Mutating a nanobody against a PadR family regulator

The target is a DNA-binding transcriptional regulator of the PadR family. The site combines its N-terminus and a short strand, along with their surroundings, and a helical face carrying both charged and hydrophobic side chains.

Target sequence: MFGAGDLRFVILQLISEKPSHGYEIIKSIQERLGGMYAPSPGVVYPMLTMLEEMGHATVVSEGARKLYTITEEGSKALAENKAVVEALFARMDRTRTEQANDRAPQIERAVENFRMALRMKAGPLTTEQIHAITDIIDAAAKQIERV

Starting nanobody (VHH): EVQLVESGGGLVQPGGSLRLSCAASGFTLSDATNSWVRQAPGKGLEWIGRITSDGFIRYNPSLKSLVTISRDNSKNTLYLQMNSLRAEDTATYYCAREDDDSSGLSGFLSGDTTYWGQGTTVTVSS

Backbone model:
């Protein structure tokens, strides 16, 4: 989705709009991408630690969670990289728009189930298995044409 | 040797939560795309989601509100967090390495090895 340096600017921009917990940042990114893509906590939390260590974010840790707030240094980094930040958010907006135009998430799910079924076949296939799989795929294609 | 080992399955009550782990060895998870898949007794496979090398996750739209996939690169371990579990979530859960970006059948047709874990069983029952 993004290069490593790109994600830190997305995070910085989000906390500049509203001080946020890590889970809120993940949810915000997911929502801006249209709901189907999300960054892993394993990518976001190390990035938040790096931003704190760089002095671009501060953390308030009273209780079970950490609240991240942008610093003046972080705001300066955003301003110095405004064109990059704008391009990143434009890409996120395009991704959201593409998902809104998605023909059928149900078809995507079915295709992924089919892919996984094929990938789960282990070892060399017999001639009989190859013929059976071919017949299944050919029949599905023919039936789709009739829909 | 490439291996994936799932753990964390067991009996859980409806409404409960469970976190599954998939420990990888013989390769670095962040260099690959990895997936979670499940199979309920007597049912076909159901794709849960995948995490790409850049750490972004694509979810099955029917499950996206119920599950969270994550990766801990320092432990080379993939996780599946499941919340608000129901009886229909009873299944064997597998993690898999998807070799290369073969969005089609090319990896399967070329005979490239697909790596699967042995699975971990989750039973949701009162």
């Amino acid at each position: 989705m993004f290069g490593a340096g790109d994600l830190r600017f997305v995070i910085l921009q989000l906390i500049s709009e509203k001080p946020s917990h890590g889970y809120e940042i993940i949810k915000s990114i997911q929502e801006r991408l249209g709901g189907m893509y999300a960054p892993s906590p394993g990518v976001v939390y190390p990035m938040l630690t790096m931003l704190e260590e760089m002095g671009h974010a501060t953390v308030v840790s009273e209780g079970a969670r950490k609240l991240y707030t942008i610093t003046e240094e972080g705001s300066k980094a955003l301003a110095e990289n405004k064109a990059v930040v704008e391009a990143l958010f434009a890409r996120m907006d395009r991704t959201r728009t593409e998902q809104a135009n998605d023909r059928a998430p149900q078809i995507e799910r079915a295709v992924e189930n089919f892919r996984m079924a094929l990938r789960m076949k282990a070892g060399p296939l017999t001639t009989e298995q190859i013929h059976a799989i071919t017949d299944i795929i050919d029949a599905a294609a023919k039936q789709i044409e009739r829909v | 040797e490439v291996q994936l080992v799932e753990s964390g399955g067991g009996l859980v009550q409806p409404g409960g939560s469970l976190r599954l782990s998939c420990a990888a060895s013989g390769f670095t998870l962040s260099d690959a795309t990895n997936s979670w898949v499940r199979q309920a007794p007597g049912k076909g496979l159901e794709w849960i989601g995948r995490i790409t090398s850049d750490g972004f996750i694509r979810y099955n739209p029917s499950l996206k509100s119920l599950v969270t996939i994550s990766r801990d690169n320092s432990k080379n371990t993939l996780y599946l967090q499941m919340n608000s579990l129901r009886a229909e979530d009873t299944a064997t859960y597998y993690c898999a390495r998807e070799d290369d970006d073969s969005s089609g059948l090319s990896g399967f047709l070329s005979g490239d090895t697909t790596y699967w874990g042995q699975g971990t069983t989750v039973t949701v029952s009162s």

Residues are numbered sequentially along each chain, not by an antibody scheme. All structures and binding effects here are model predictions, and experiments might show something different.

In the starting model, the binder's CDR2 runs alongside the target strand, with Gly55, Ile57 and Tyr59 making backbone hydrogen bonds to target Ser40, Ala38 and Met36. Binder framework residues Val37, Leu45, Trp47 and Trp116 cover the helix around target Met116, while CDR3 meets target Arg115, Leu118 and Arg119. Every mutation is in the binder, and each mutant is built on and compared with the current lead, initially the starting design.

The first mutant, p.Asp54Leu in CDR2, is predicted to bind worse. Asp54 hydrogen bonds to the backbone of target Met1, which a leucine side chain cannot do. That loss may matter, but the mutant cannot be placed reliably on the target, so its contacts are unknown. The starting design stays.

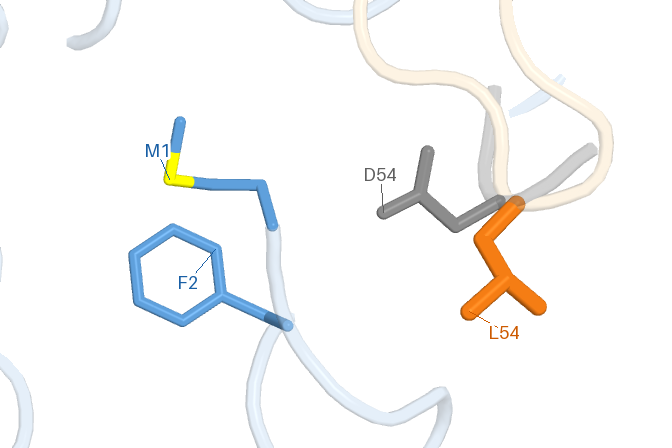
The p.Asp54Leu mutant laid onto the earlier design's pose near target Met1 and Phe2, with the old side chain gray, the new one orange and target residues blue. Dashes in these pictures mark polar contacts in a single prediction; the text goes by what most predictions agree on, which may be fewer bonds.

Combining p.Gly55Leu and p.Phe56Tyr in CDR2 with p.Ser102Asp and p.Phe108Leu in CDR3 is predicted to be harmful. Beforehand, Gly55 pairs with target Ser40, and Phe56 sits among target Met1, Phe2, Leu33, Ala38 and Pro39. Ser102 grazes target Arg115 and Arg119, and Phe108 rests against target Leu118 and Leu125. With no trustworthy pose for the mutant and several changes at once, no single mutation can be blamed. None is kept.

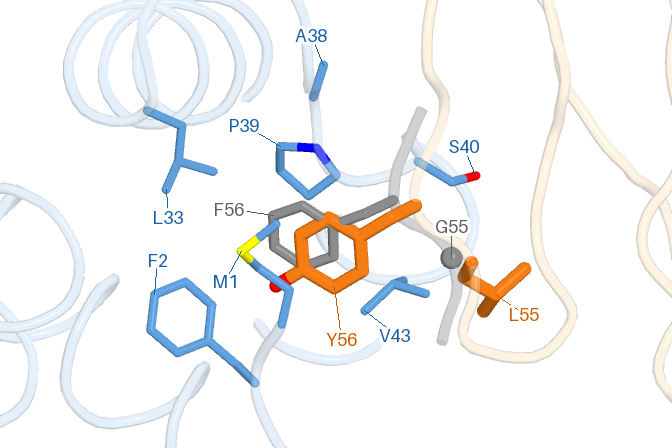
Mutations p.Phe56Tyr and p.Gly55Leu, with target Met1, Phe2, Leu33, Pro39 and Ser40.

Next, p.Arg50Asn in CDR2 is predicted to be harmless, with no real gain. Arg50 forms a salt bridge with target Glu112 but also lies near the like charge of target Arg115, whereas asparagine makes no lasting contact. Binder Arg58 picks up the bridge to Glu112, while binder Tyr59 and Pro61 lose their hold on target Met36. The losses plausibly offset the relief from repulsion, and the current lead keeps Arg50.

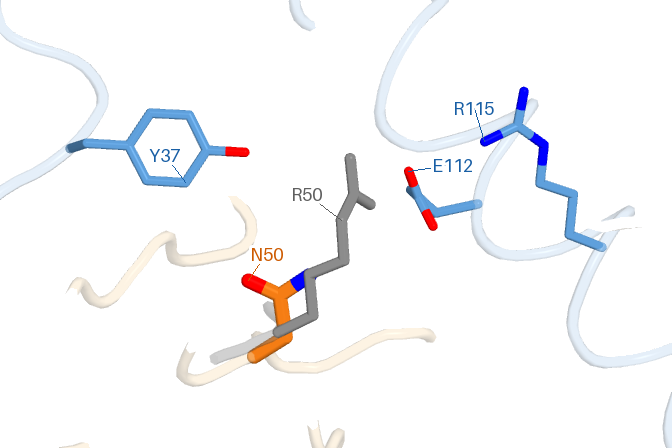
Mutation p.Arg50Asn beside target Tyr37, Glu112 and Arg115.

With p.Phe56Trp in CDR2, the nanobody is predicted to bind better. Tryptophan keeps the contacts with target Met1, Phe2, Leu33, Ala38 and Pro39 and also reaches Ile29, suggesting that the larger ring fills this hydrophobic pocket more completely. Binder Gly55 gains a further hydrogen bond to target Ser40, and binder Lys64 now touches target Gly35. This mutant becomes the current lead.

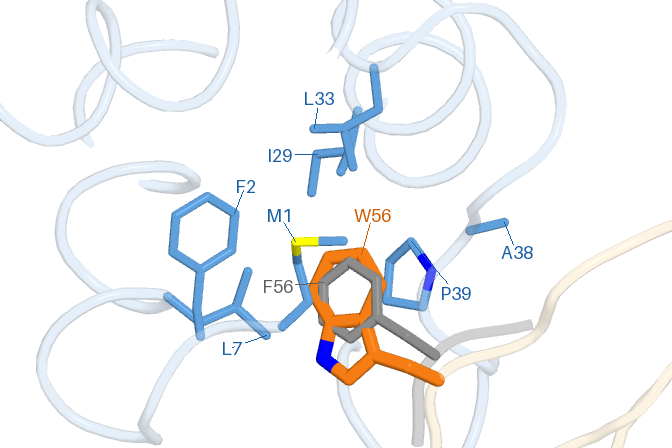
Mutation p.Phe56Trp among target Met1, Phe2, Ile29, Leu33 and Pro39.

In CDR3, p.Phe108Trp is predicted to be helpful. In the current lead, Phe108 touches only target Leu118, while tryptophan spans Leu118, Arg119 and Leu125. An indole can lie against both leucines and the long arginine side chain, so broader coverage is a likely explanation. Binder Glu98 also settles against target Arg119. Trp108 is carried forward.

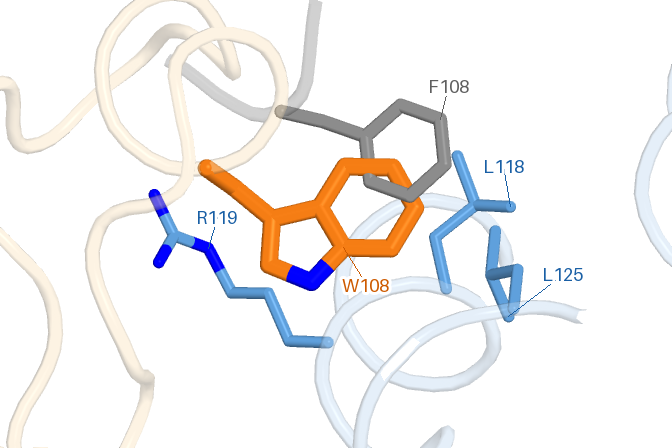
Mutation p.Phe108Trp with target Leu118, Arg119 and Leu125.

A mutant carrying p.Arg58Phe in CDR2 and p.Ser106Arg, p.Trp108Phe and p.Thr114Val in CDR3 is predicted to bind worse. Arg58 lies against target Met36 and Tyr37, hydrogen bonds to Tyr37 and forms a salt bridge with target Glu108. Phenylalanine retains only the packing against Tyr37. Binder position 108 trades target Arg119 for Lys121, Val114 loses threonine's hydrogen bond to Arg119, and position 106 has no stable contact either way. The backbone of binder Gly104 also lets go of target Arg115 and Arg119. Any of these losses could contribute, and the set is dropped.

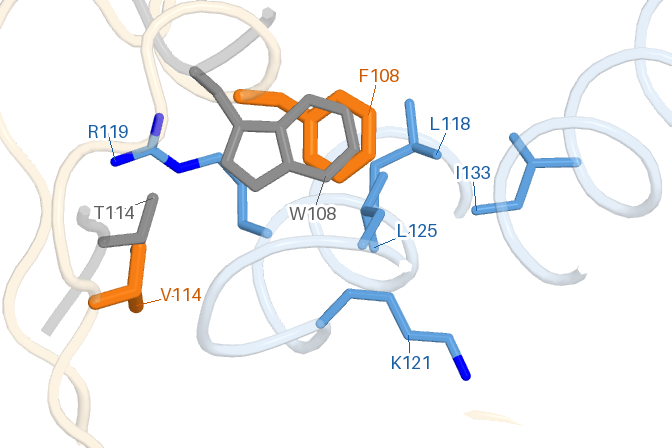
Mutations p.Trp108Phe and p.Thr114Val near target Leu118, Arg119, Lys121 and Leu125.

Together, p.Thr52Asn and p.Arg58Met in CDR2 and p.Ser106Arg and p.Asp112Glu in CDR3 are predicted to be helpful. Binder positions 52, 106 and 112 make no persistent target contact before or after. Met58 gives up arginine's hydrogen bond and salt bridge but fits against target Met36, Tyr37 and Glu108, as a flexible nonpolar chain can. Elsewhere, binder Glu98 gains a salt bridge to target Arg119, and binder Leu45 loses contact with target Met116. The benefit could come from packing or from indirect effects on the loops, and it cannot be assigned to one mutation. All four enter the current lead.

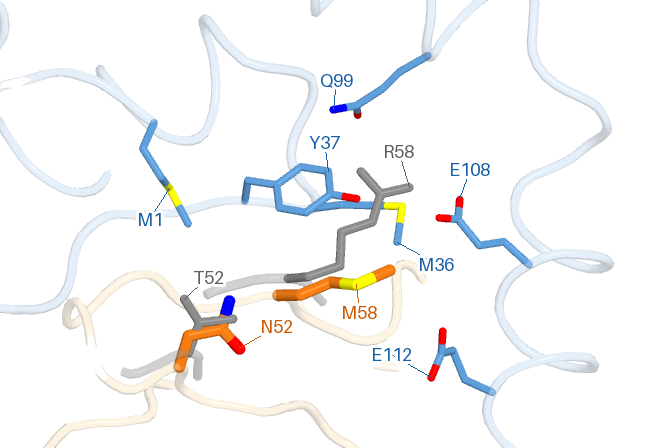
Mutations p.Arg58Met and p.Thr52Asn with target Met36, Tyr37, Glu108 and Glu112.

The CDR2 mutation p.Ile57Val leaves predicted binding about the same. Valine loses isoleucine's contact with target Ser40 but preserves the backbone hydrogen bond to target Ala38, which suggests that the main chain does the important work here. The current lead retains Ile57.

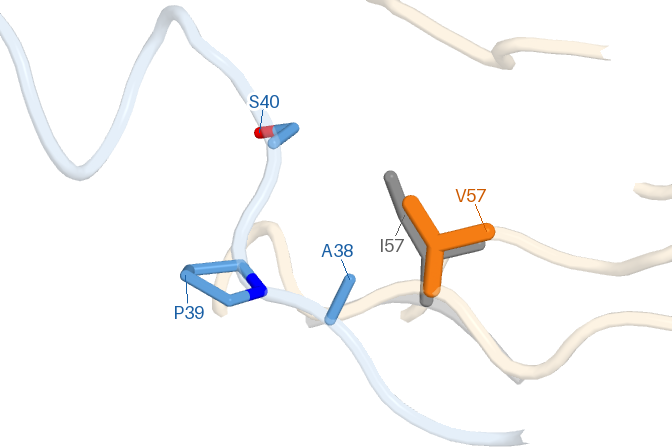
Mutation p.Ile57Val alongside target Ala38, Pro39 and Ser40.

Near the end of CDR3, p.Thr114Asp is predicted to be harmful. Threonine touches target Arg119 and hydrogen bonds to it, while aspartate stays in contact and forms a salt bridge. That looks favorable, so the contacts do not explain the result. One possibility is that another carboxylate costs more to desolvate than it returns, since binder Glu98 and Asp99 already pair with this arginine. Thr114 stays.

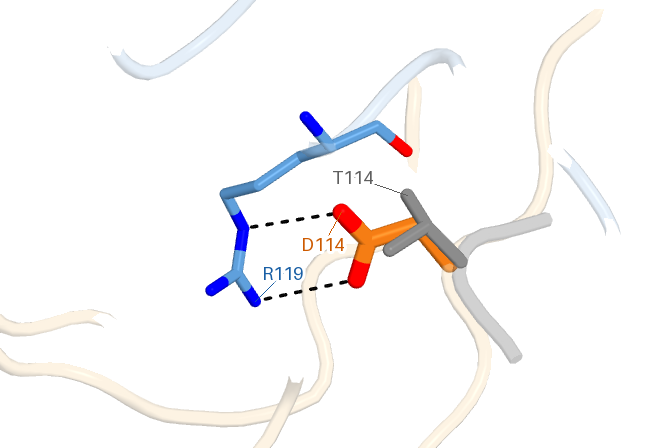
Mutation p.Thr114Asp next to target Arg119.

The p.Trp56Phe mutant is predicted to bind far worse. The smaller ring still meets target Met1, Phe2, Ala38 and Pro39 but no longer reaches Ile29 or Leu33, probably leaving the pocket underfilled. Renewed contacts from binder Leu45 to target Met116 and from binder Asp54 to target Met1 do not make up for it. The current lead is unchanged.

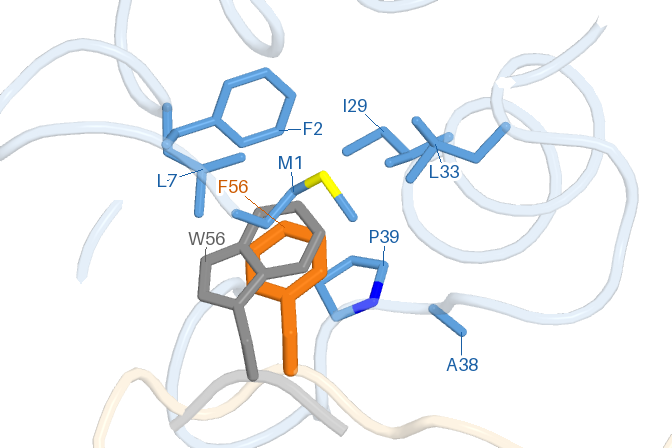
Mutation p.Trp56Phe among target Phe2, Ile29, Leu33, Ala38 and Pro39.

At the same position, p.Trp56Met is predicted to be harmful. Methionine holds on to target Met1, Ala38 and Pro39 but loses Phe2, Ile29 and Leu33. Hydrophobicity alone seems insufficient without the breadth of the indole, and the mutation is discarded.

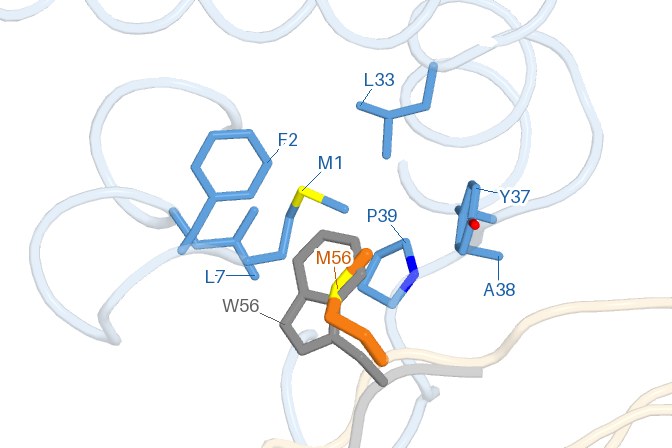
Mutation p.Trp56Met with target Met1, Phe2, Leu33, Ala38 and Pro39.

For p.Asp54Met in CDR2, the prediction is worse binding. In the current lead, Asp54 only brushes target Met1 and Val43. Methionine just grazes Val43, and binder Trp56 gains a hydrogen bond to the backbone of target Phe2. These small shifts do not explain the result, although the leucine and methionine mutants together hint that this peripheral position prefers a polar residue. Asp54 is retained.

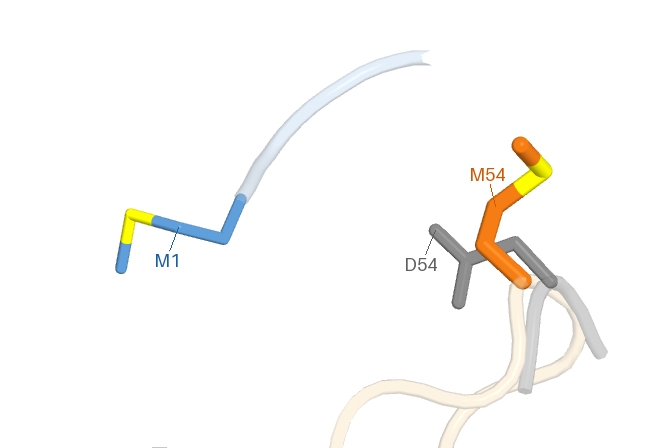
Mutation p.Asp54Met near target Met1.

With p.Trp56Tyr, binding is predicted to be worse. Tyrosine keeps target Met1, Phe2 and Pro39, adds Val43 and hydrogen bonds to the Phe2 backbone, but it gives up Ile29, Leu33 and Ala38. The new polar bond apparently cannot replace that hydrophobic packing, so Trp56 remains.

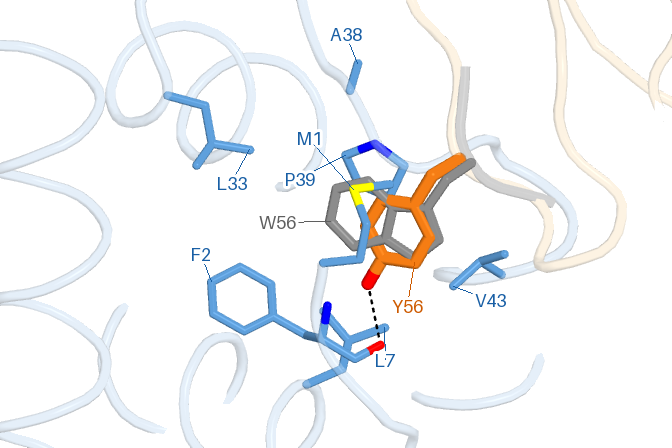
Mutation p.Trp56Tyr among target Met1, Phe2, Leu33, Pro39 and Val43.

Next door, p.Ile57Thr is predicted to be harmless, with binding essentially unchanged. The backbone pairing with target Ala38 survives, and threonine exchanges the contact with target Ser40 for a side-chain hydrogen bond to the Ala38 backbone. Isoleucine, valine and threonine are all beta-branched and suit an extended strand, which may be why they perform alike. The current lead keeps isoleucine.

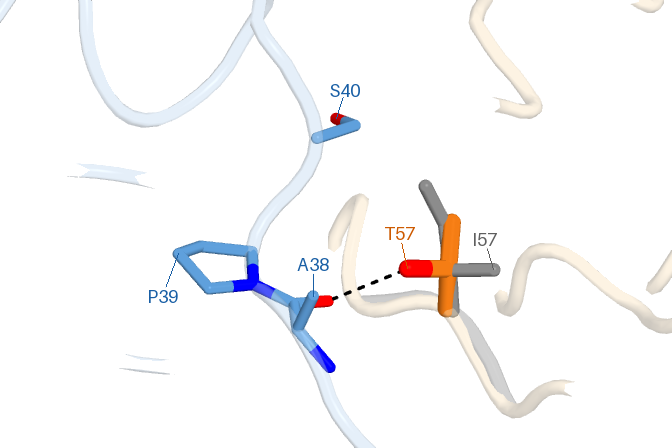
Mutation p.Ile57Thr alongside target Ala38, Pro39 and Ser40.

In CDR3, p.Glu98Trp is predicted to be harmful. Glu98 forms salt bridges with target Arg115 and Arg119, whereas tryptophan simply leans on target Met116 and Arg119. Binder Asp99 also loses its bridge to Arg119, though binder Glu112 gains one. Bulk seems a poor substitute for negative charge between these arginines, and the mutant is set aside.

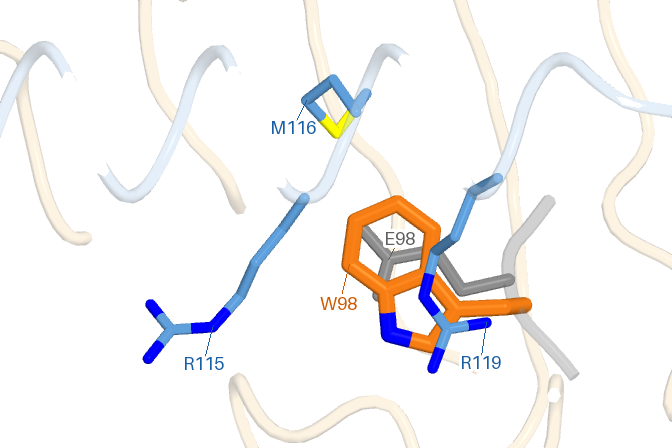
Mutation p.Glu98Trp with target Arg115, Met116 and Arg119.

The p.Glu98Lys mutant is predicted to bind far worse. Lysine finds a salt bridge with target Glu112 but forfeits those with target Arg115 and Arg119. Binder Trp47 loses contact with target Met116 as binder Leu45 regains it, and binder Leu105 comes away from Arg115. Placing a positive charge beside the arginines probably explains why this costs more than neutral tryptophan does. Glu98 stays.

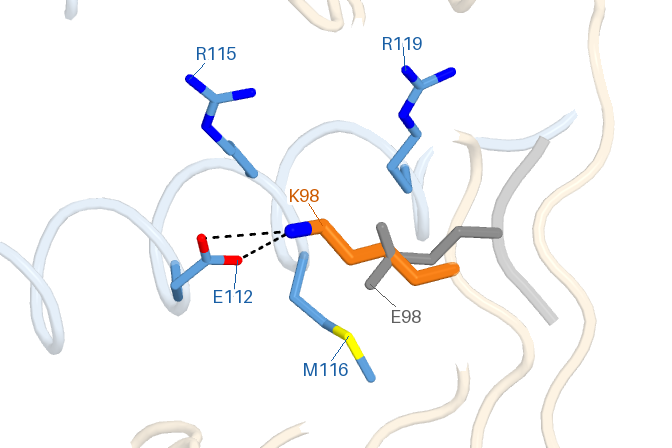
Mutation p.Glu98Lys with target Glu112, Arg115, Met116 and Arg119.

The best design overall carries p.Thr52Asn, p.Phe56Trp, p.Arg58Met, p.Ser106Arg, p.Phe108Trp and p.Asp112Glu. It is predicted to bind far better than the starting nanobody, with moderate confidence in the modelled interface.

Final sequence: EVQLVESGGGLVQPGGSLRLSCAASGFTLSDATNSWVRQAPGKGLEWIGRINSDGWIMYNPSLKSLVTISRDNSKNTLYLQMNSLRAEDTATYYCAREDDDSSGLRGWLSGETTYWGQGTTVTVSS

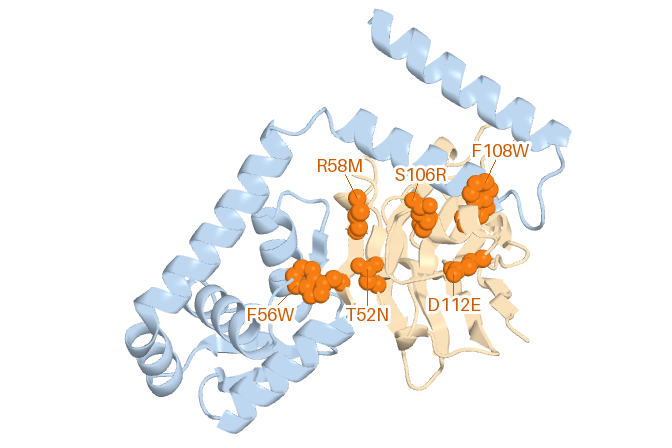
The whole final complex, with the target pale blue, the binder pale orange and side chains that differ from the start shown as orange spheres.

Against this target, the predictions favor tryptophan at binder position 56, where it is the only residue tried that reaches target Ile29, and at binder position 108, where it covers target Leu118, Arg119 and Leu125. They also favor an acidic side chain at binder position 98, facing target Arg115 and Arg119. Around these sit the CDR2 backbone pairing with the target strand and the hydrophobic framework contacts over target Met116 and Met120, although the framework itself goes untested. Binder position 57 tolerates each beta-branched residue tried, while Met58 is supported only as part of a group. On the binder, the predictions argue against smaller side chains at 56, hydrophobic replacements for Asp54, aspartate in place of Thr114, and a bulky neutral or, especially, a positive residue at 98.